Designing a minibinder for a Pseudomonas DUF2283 protein

This site asks a helical binder to fit a surface made of strands, loops and helices. Methionines, branched aliphatic residues and aromatic rings offer nonpolar surface to bury, but among them lie polar side chains and backbone groups that need hydrogen bonds once water is displaced. The target is a DUF2283 domain-containing protein from an unclassified Pseudomonas, possibly just one domain of it.

Target sequence: MTTQITNNPDSNSAYMKLSKEKIAYTLPIDEGVLADYDKNGIVVGIEVIFFSQWKNLNWSELQAKAMQKTKGSAQKPIPKMSK

Starting binder: PSDDERLERAVNFYKKELMRMFGISEKEADEIFKDAERDLKRIMEEEGMPFEEALFLLRIFFLVQVSILKAQQ

Folding the sequences together gives this model.
């Protein structure tokens, strides 16, 4: 696991590097959220572009989209955070 | 609590969620989050990122980790 998170204030974004593997393709997984994948379809990075409106994102919906972006996978949403 | 302490509490919450959801060990959960927690603390301290933005990144990181672990089941 080789996680590195960096902030890029010039583009109002952050990047989460999750793997050393080369990026083969990129897909949007939500507004302002791009996932980078290696040639085997394994996520290697996530780019997050900051918008004031994304602080109001529907986390249940985002979880569902993230679970469905990989080819051939349709999994149930992750349970909501409990208190 | 300081922003570092608030982040630590959030990370601990998400570690426990992964352990509950997937049965991974505390050591495995620690390994998943250690670099992300270190980097988010650094960005808050050195670049002035508000805690709310760091928490947003942590939540996205958590969701990605859930997706990875589900693909391994």

Every structure and effect described here is computed, not measured.

The binder has 73 residues in three helices. Helix 2 lies along target residues Thr3 to Asn7, while helix 3 crosses the target's strands and reaches Trp59 and Met67. Each mutant is compared with the template, the best design up to that point. Replacements are always in the binder.

1. The mutant with Met21 to Val, Asp35 to Leu, Ala36 to Phe and Arg38 to Leu is predicted to bind worse. Binder Met21 has no stable contact in the template, whereas Asp35 rests on target Thr3, and Ala36 and Arg38 graze it. The mutant cannot be placed reliably. Removing two charges and adding a ring may suit this partly polar edge poorly.

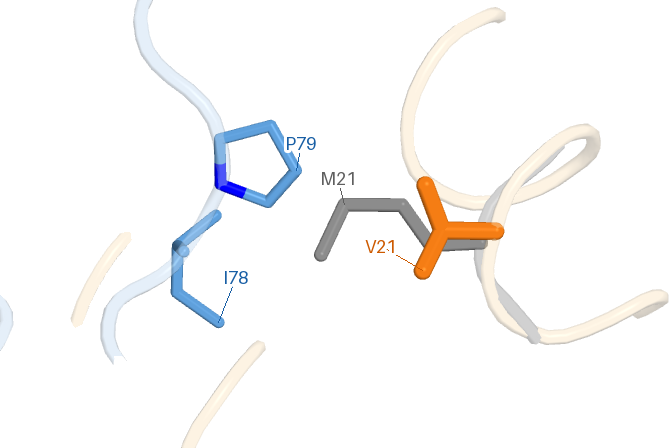
Met21 to Val, overlaid on the template's pose with target Ile78 and Pro79; in close-ups, old side chains are gray, new ones orange and target residues blue. Only one of the repeated predictions is pictured each time, with dashes for its possible hydrogen bonds; the text counts only contacts that most of the models share.

2. Phe56 to Leu with Ser67 to Ala is predicted to be beneficial. In helix 3, Phe56 touches target Val48, Trp54, Leu57 and Trp59, and the leucine keeps only Trp54. Alanine gives up the serine's faint contact with target Ala66. Lost contacts do not explain a gain, but the binder shifts, so a smaller nonpolar side chain may let it settle more comfortably. This mutant becomes the template.

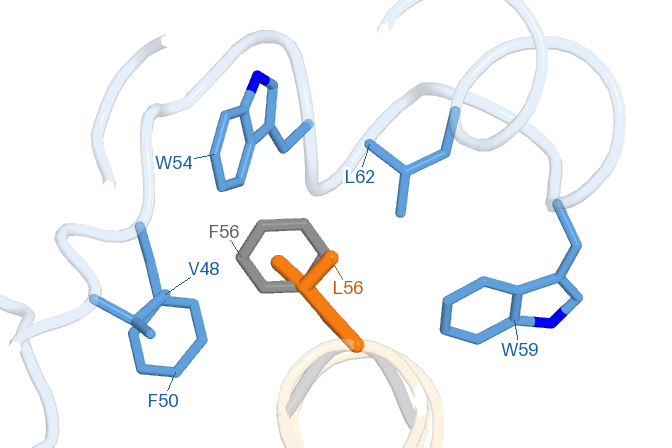
Phe56 to Leu, with the old binder overlaid on the new pose and target Val48, Phe50, Trp54, Trp59 and Leu62.

3. Glu47 to Leu, Met49 to Thr, Phe61 to Asn and Ala71 to Glu together score far below the template. Binder Glu47 hydrogen-bonds to target Asn7, the loop residue Met49 lies against Asn7 and Phe50, and Phe61 covers Thr3, Met16 and Leu18. Ala71 makes no lasting contact. No dependable complex emerges, plausibly because leucine cannot make the hydrogen bond and asparagine is a poor cover for nonpolar surface.

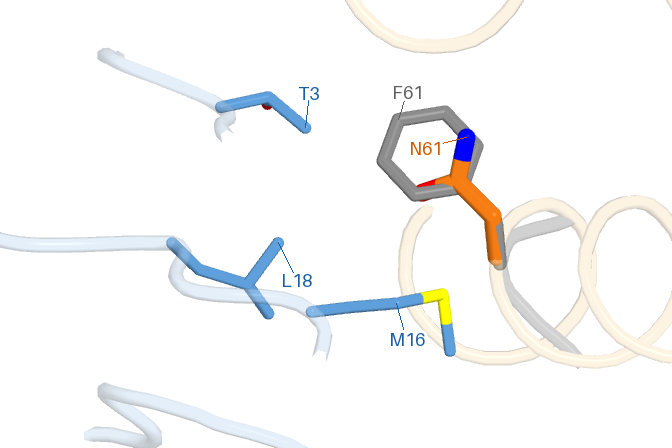
Phe61 to Asn, overlaid on the template's pose with target Thr3, Met16 and Leu18.

4. With Phe61 to Tyr and Ala67 to Arg, the design is predicted to bind much worse, and its position on the target becomes uncertain. Tyrosine keeps the ring but brings a hydroxyl toward target Met16 and Leu18, where it may find no partner. Arginine puts a long, charged side chain where alanine has no regular contact. Either could be responsible.

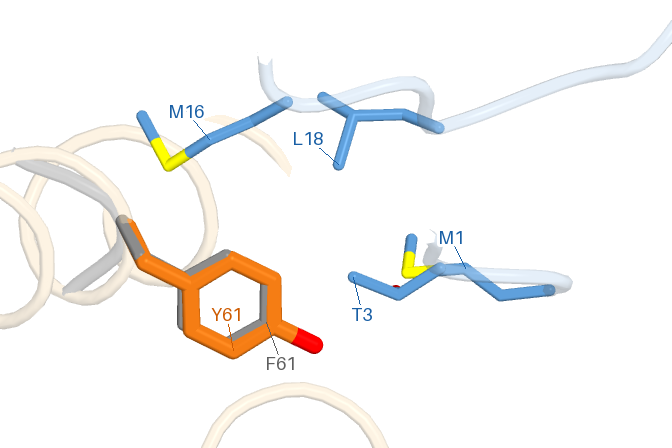
Phe61 to Tyr, overlaid on the template's pose with target Met1, Thr3, Met16 and Leu18.

5. Phe13 to Glu, Glu53 to Gln, Val66 to Ile and Ile68 to Lys are jointly predicted to be highly advantageous. Binder position 13 stays off the interface. Gln53 still lies on target Phe50 but loses the salt bridge to target Lys55. Ile66 now brushes target Gln63, and Lys68 trades the isoleucine's packing on Val43 for light contact with Met1 and Leu18. The binder shifts, bringing its Lys70 against target Met67. These modest changes hardly explain so large a gain, which may come from the new seating as a whole. All four replacements are carried forward.

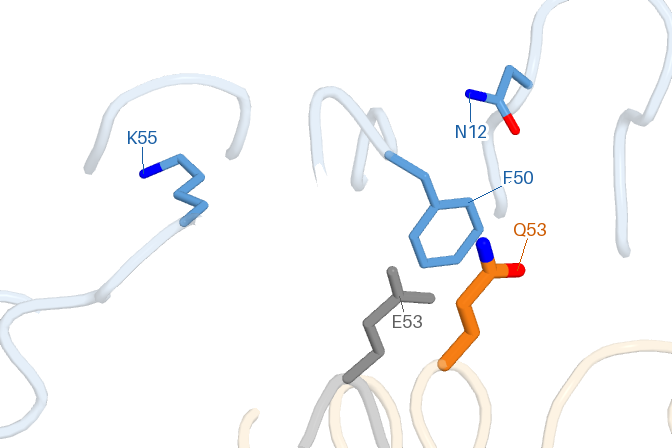
Glu53 to Gln, with target Asn12, Phe50 and Lys55.

6. The combination of Asp4 to Leu, Gln65 to Met and Lys70 to Arg scores above the template. Binder position 4 contacts the target in neither form. Gln65 only skims target Met1 and Leu18, whereas the flexible, nonpolar methionine packs against both. Lys70 lies on target Met67, but arginine instead rests on Gln75 and hydrogen-bonds to it and to the backbone of Lys76. Its guanidinium group, with several donors, probably suits this loop. Both new sets of contacts may contribute, and this mutant is the new template.

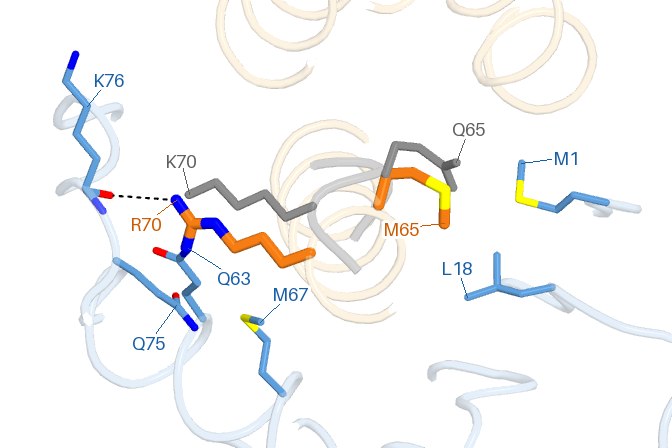
Lys70 to Arg and Gln65 to Met, with target Met1, Leu18, Gln63, Met67, Gln75 and Lys76.

7. Leu56 to Val, Leu57 to Glu, Arg59 to Asn and Ile66 to Val are predicted to be strongly deleterious as a set. In the template, binder Leu56 meets target Phe50 and Trp54, and binder Leu57 sits on Ala14, Val48 and Phe50. Arg59 lies against target Trp59, and Ile66 against Ile78. No convincing arrangement remains. A carboxylate on the nonpolar strand surface is a likely cause, although the other three side chains all lose reach.

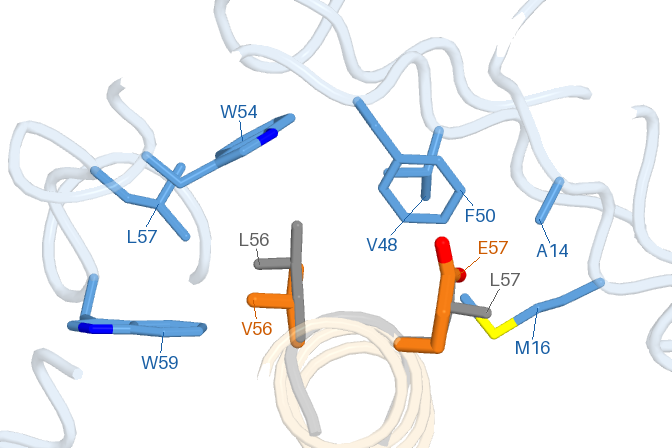
Leu56 to Val and Leu57 to Glu, overlaid on the template's pose with target Ala14, Met16, Val48, Phe50, Trp54, Leu57 and Trp59.

8. A mutant carrying Lys27 to Glu, Gln53 to Glu, Leu56 to His and Met65 to Gln falls far below the template and has no well-defined placement. Binder Lys27 is away from the interface. Positions 53 and 65 revert to their starting residues, putting a charge beside target Phe50 and an amide beside Met1 and Leu18, while histidine brings polarity toward Trp54. The shared problem may be a loss of nonpolar packing.

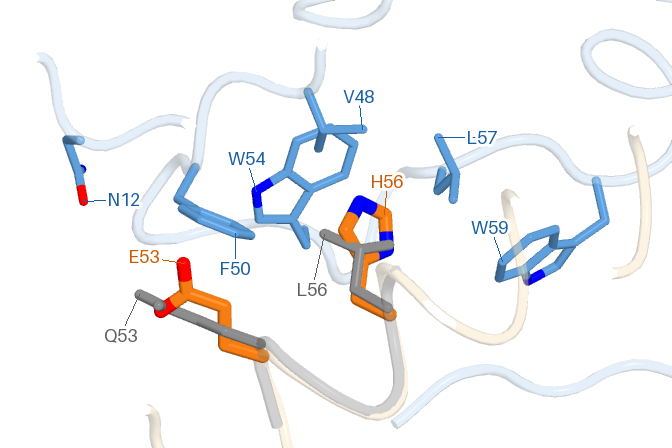
Leu56 to His and Gln53 to Glu, overlaid on the template's pose with target Asn12, Val48, Phe50, Trp54, Leu57 and Trp59.

9. Met49 to Thr, Gln53 to Val, Ile60 to Arg and Met65 to Phe are predicted to be very damaging together. Binder Met49 and Gln53 both touch target Phe50, Ile60 sits on Met16 and Val48, and Met65 covers Met1 and Leu18. The mutant finds no reliable fit. Arginine at 60 would bury a charge against hydrocarbon and sulfur, though shorter side chains around Phe50 and a rigid ring at 65 could also matter.

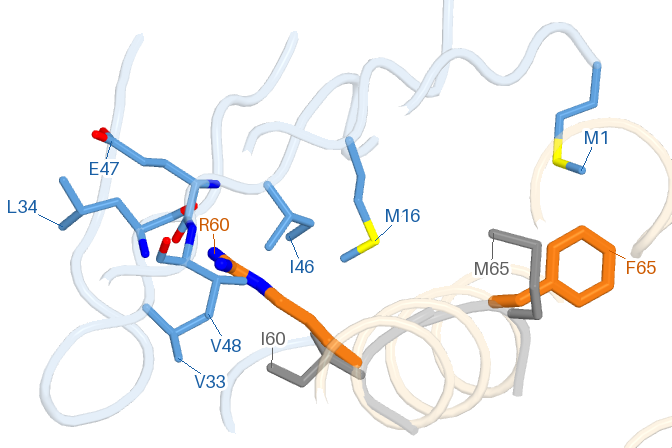
Ile60 to Arg and Met65 to Phe, overlaid on the template's pose with target Met1, Met16, Val33, Leu34, Ile46, Glu47 and Val48.

10. The pair Leu56 to Asp and Arg70 to Lys is predicted to bind worse. Here the complex can still be modelled. Aspartate loses the leucine's contacts with target Phe50 and Trp54, and lysine keeps neither hydrogen bond to the Gln75 and Lys76 loop. Binder Ala67 also leaves target Met67. Positive charge alone seems insufficient for the contacts at 70, but the cost cannot be divided between the two replacements.

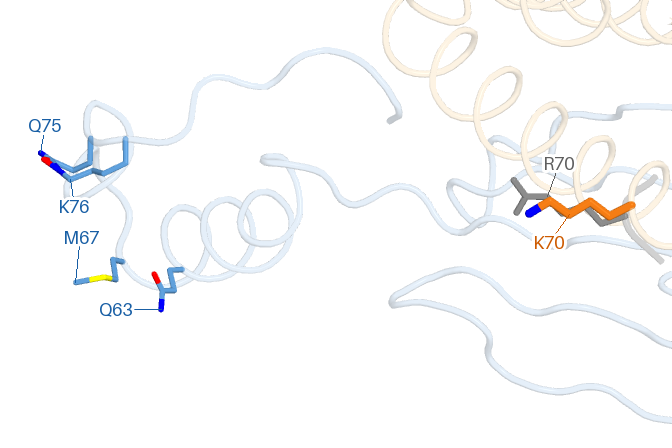
Arg70 to Lys, with target Gln63, Met67, Gln75 and Lys76.

11. With Glu17 to Arg, Arg20 to Gln, Ile43 to Val and Arg70 to Leu, predicted binding is much worse, and no trustworthy complex results. The two helix 1 positions have no stable target contact. Binder Ile43 spans target Ile5, Thr6 and Asn7, which valine, one carbon smaller, may cover less well. Leucine at 70 has no side-chain donors for the target's Gln75 and Lys76.

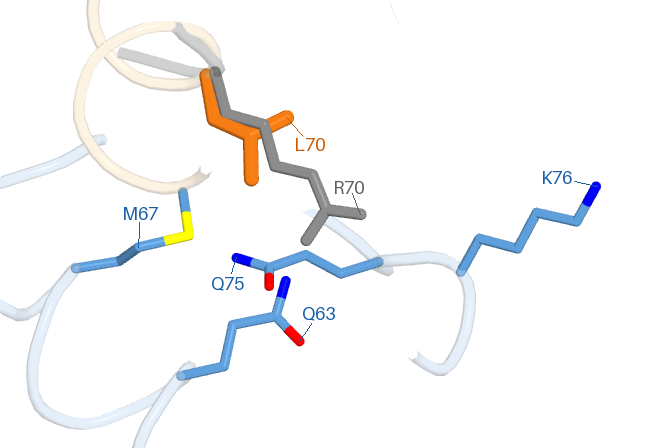
Arg70 to Leu, overlaid on the template's pose with target Gln63, Met67, Gln75 and Lys76.

12. Glu17 to Asp with Glu47 to Arg scores far below the template. Binder position 17 remains out of contact. At the end of helix 2, arginine abandons the glutamate's hydrogen bond to target Asn7 and lies against Pro9. Binder Leu56 gains contact with target Trp59, and Val64 with Leu18, without making up the loss. The missing hydrogen bond is the likeliest explanation, although aspartate may also weaken helix 1.

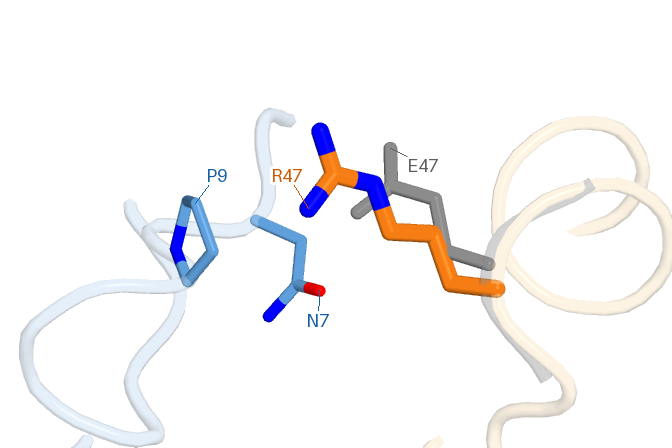
Glu47 to Arg, with the old binder overlaid on the new pose and target Asn7 and Pro9.

13. Leu55 to Ala with Ala67 to Ser is predicted to be neutral. Alanine loses only a glancing contact with target Lys83, serine lies against target Met67 just as the old alanine does, and binder Leu56 picks up target Trp59. Position 55 appears peripheral, and 67 seems to accept either small side chain. The template is unchanged.

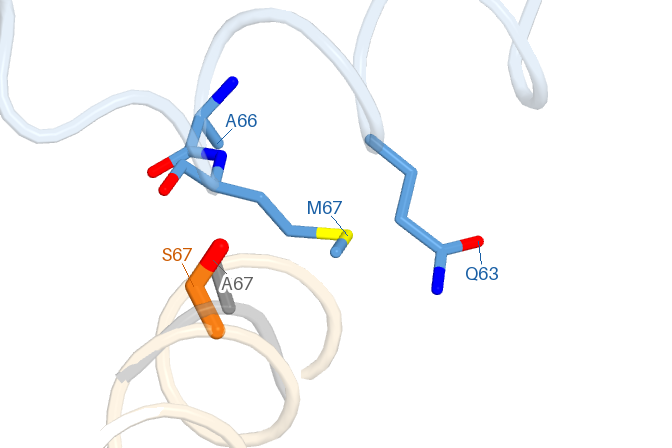
Ala67 to Ser, with target Gln63, Ala66 and Met67.

14. Ser2 to Asn, Ile43 to Leu, Phe62 to Tyr and Ala67 to Pro are predicted to be severely deleterious in combination, leaving the binder without a clear position. Binder Ser2 has no regular contact. Leucine changes the branching that faces target Ile5 to Asn7, and tyrosine adds a hydroxyl to the ring on Met81. Proline, which lacks a backbone NH, probably distorts helix 3 beside target Met67.

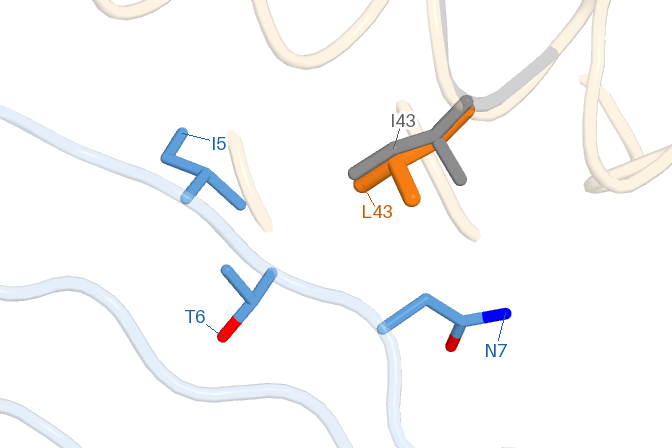
Ile43 to Leu, overlaid on the template's pose with target Ile5, Thr6 and Asn7.

15. The mutant with Asp39 to Leu, Leu40 to Glu, Phe61 to Tyr and Ile66 to Tyr is predicted to bind far worse, and cannot be seated with certainty. Binder Asp39 hydrogen-bonds to the backbone of target Ile5, and Leu40 packs against that residue. Exchanging their polar and nonpolar characters probably spoils both interactions. The tyrosines add bulk and hydroxyls near target Met16, Leu18 and Ile78.

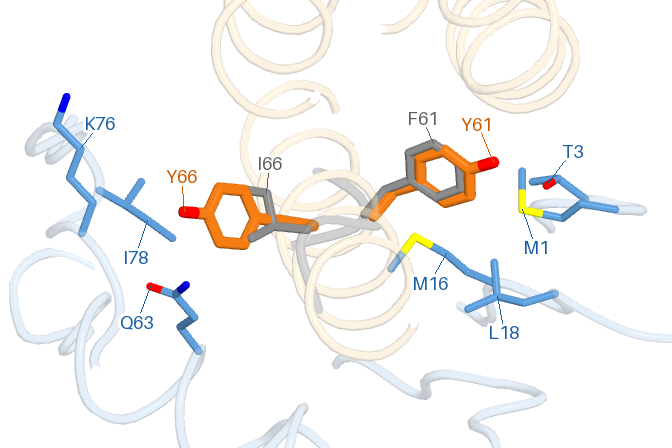
Ile66 to Tyr and Phe61 to Tyr, overlaid on the template's pose with target Met1, Thr3, Met16, Leu18, Gln63, Lys76 and Ile78.

16. Leu56 to Thr, Arg59 to Glu and Phe61 to Val score well below the template, by a large margin, and give no dependable complex. Threonine offers target Phe50 and Trp54 less nonpolar surface, glutamate reverses the charge beside Trp59, and valine is probably too short to cover Thr3, Met16 and Leu18. Both threonine and valine are also beta-branched and form helices less readily.

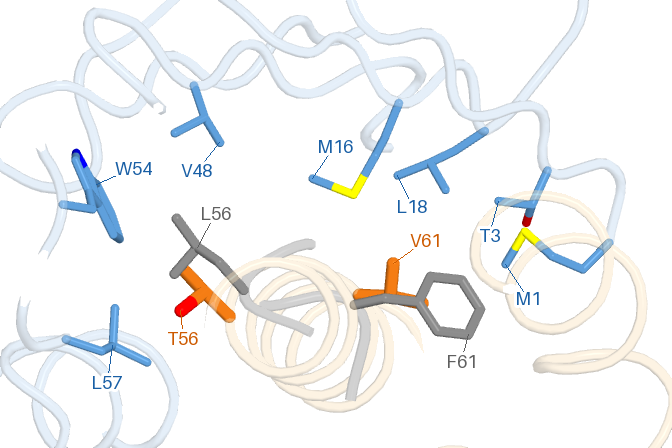
Leu56 to Thr and Phe61 to Val, with target Met1, Thr3, Met16, Leu18, Val48, Trp54 and Leu57.

17. Ile60 to Trp with Ala67 to Phe is predicted to be highly damaging. In the template, binder Ile60 fits against target Met16 and Val48, and Ala67 against Met67. The mutant has no reliable placement. Both new side chains are hydrophobic but much larger, so one or both may hold helix 3 away from the target.

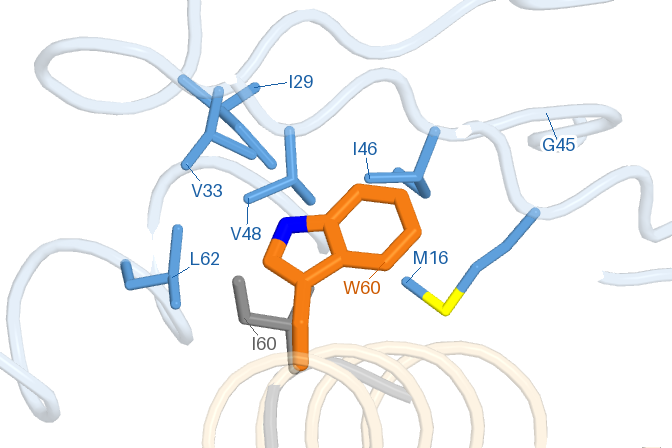
Ile60 to Trp, overlaid on the template's pose with target Met16, Ile29, Val33, Gly45, Ile46, Val48 and Leu62.

The best design overall is mutant 6, which also carries the replacements of mutants 2 and 5. It is predicted to bind far better than the starting binder, and its interface is modelled with confidence.

Final binder: PSDLERLERAVNEYKKELMRMFGISEKEADEIFKDAERDLKRIMEEEGMPFEQALLLLRIFFLVMIAKLRAQQ

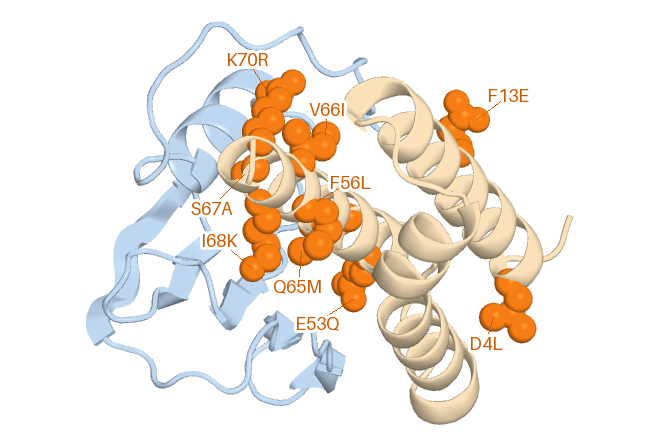
The whole final complex, with the target pale blue, the binder pale orange and side chains that differ from the start as orange spheres.

Because replacements come in groups, preferences at single positions are inferences. The predictions favor a nonpolar face on helix 3 with side chains of the right size. Binder Leu56 meets target Phe50 and Trp54, while Leu57 and Ile60 cover Ala14, Met16 and Val48. Binder Phe61 and Met65 share target Leu18, Val64 meets Ile46, and Phe62 and Ile66 meet Met81 and Ile78. Position 67 suits alanine or serine beside target Met67.

Around this core, the predictions favor specific polar partners. Binder Asp39 and Arg42 hydrogen-bond to the backbone of target Ile5, with Leu40 and Ile43 packing alongside. Glu47 pairs with target Asn7, and Arg70 with Gln75 and the Lys76 backbone. Binder Met49 and Gln53 lie on target Phe50, and Arg59 on Trp59.

The predictions argue against charged or polar side chains at binder positions 56, 57, 60 and 61, large rings at 60 or 67, proline within helix 3, and replacements that remove the hydrogen bonds at 39, 47 or 70.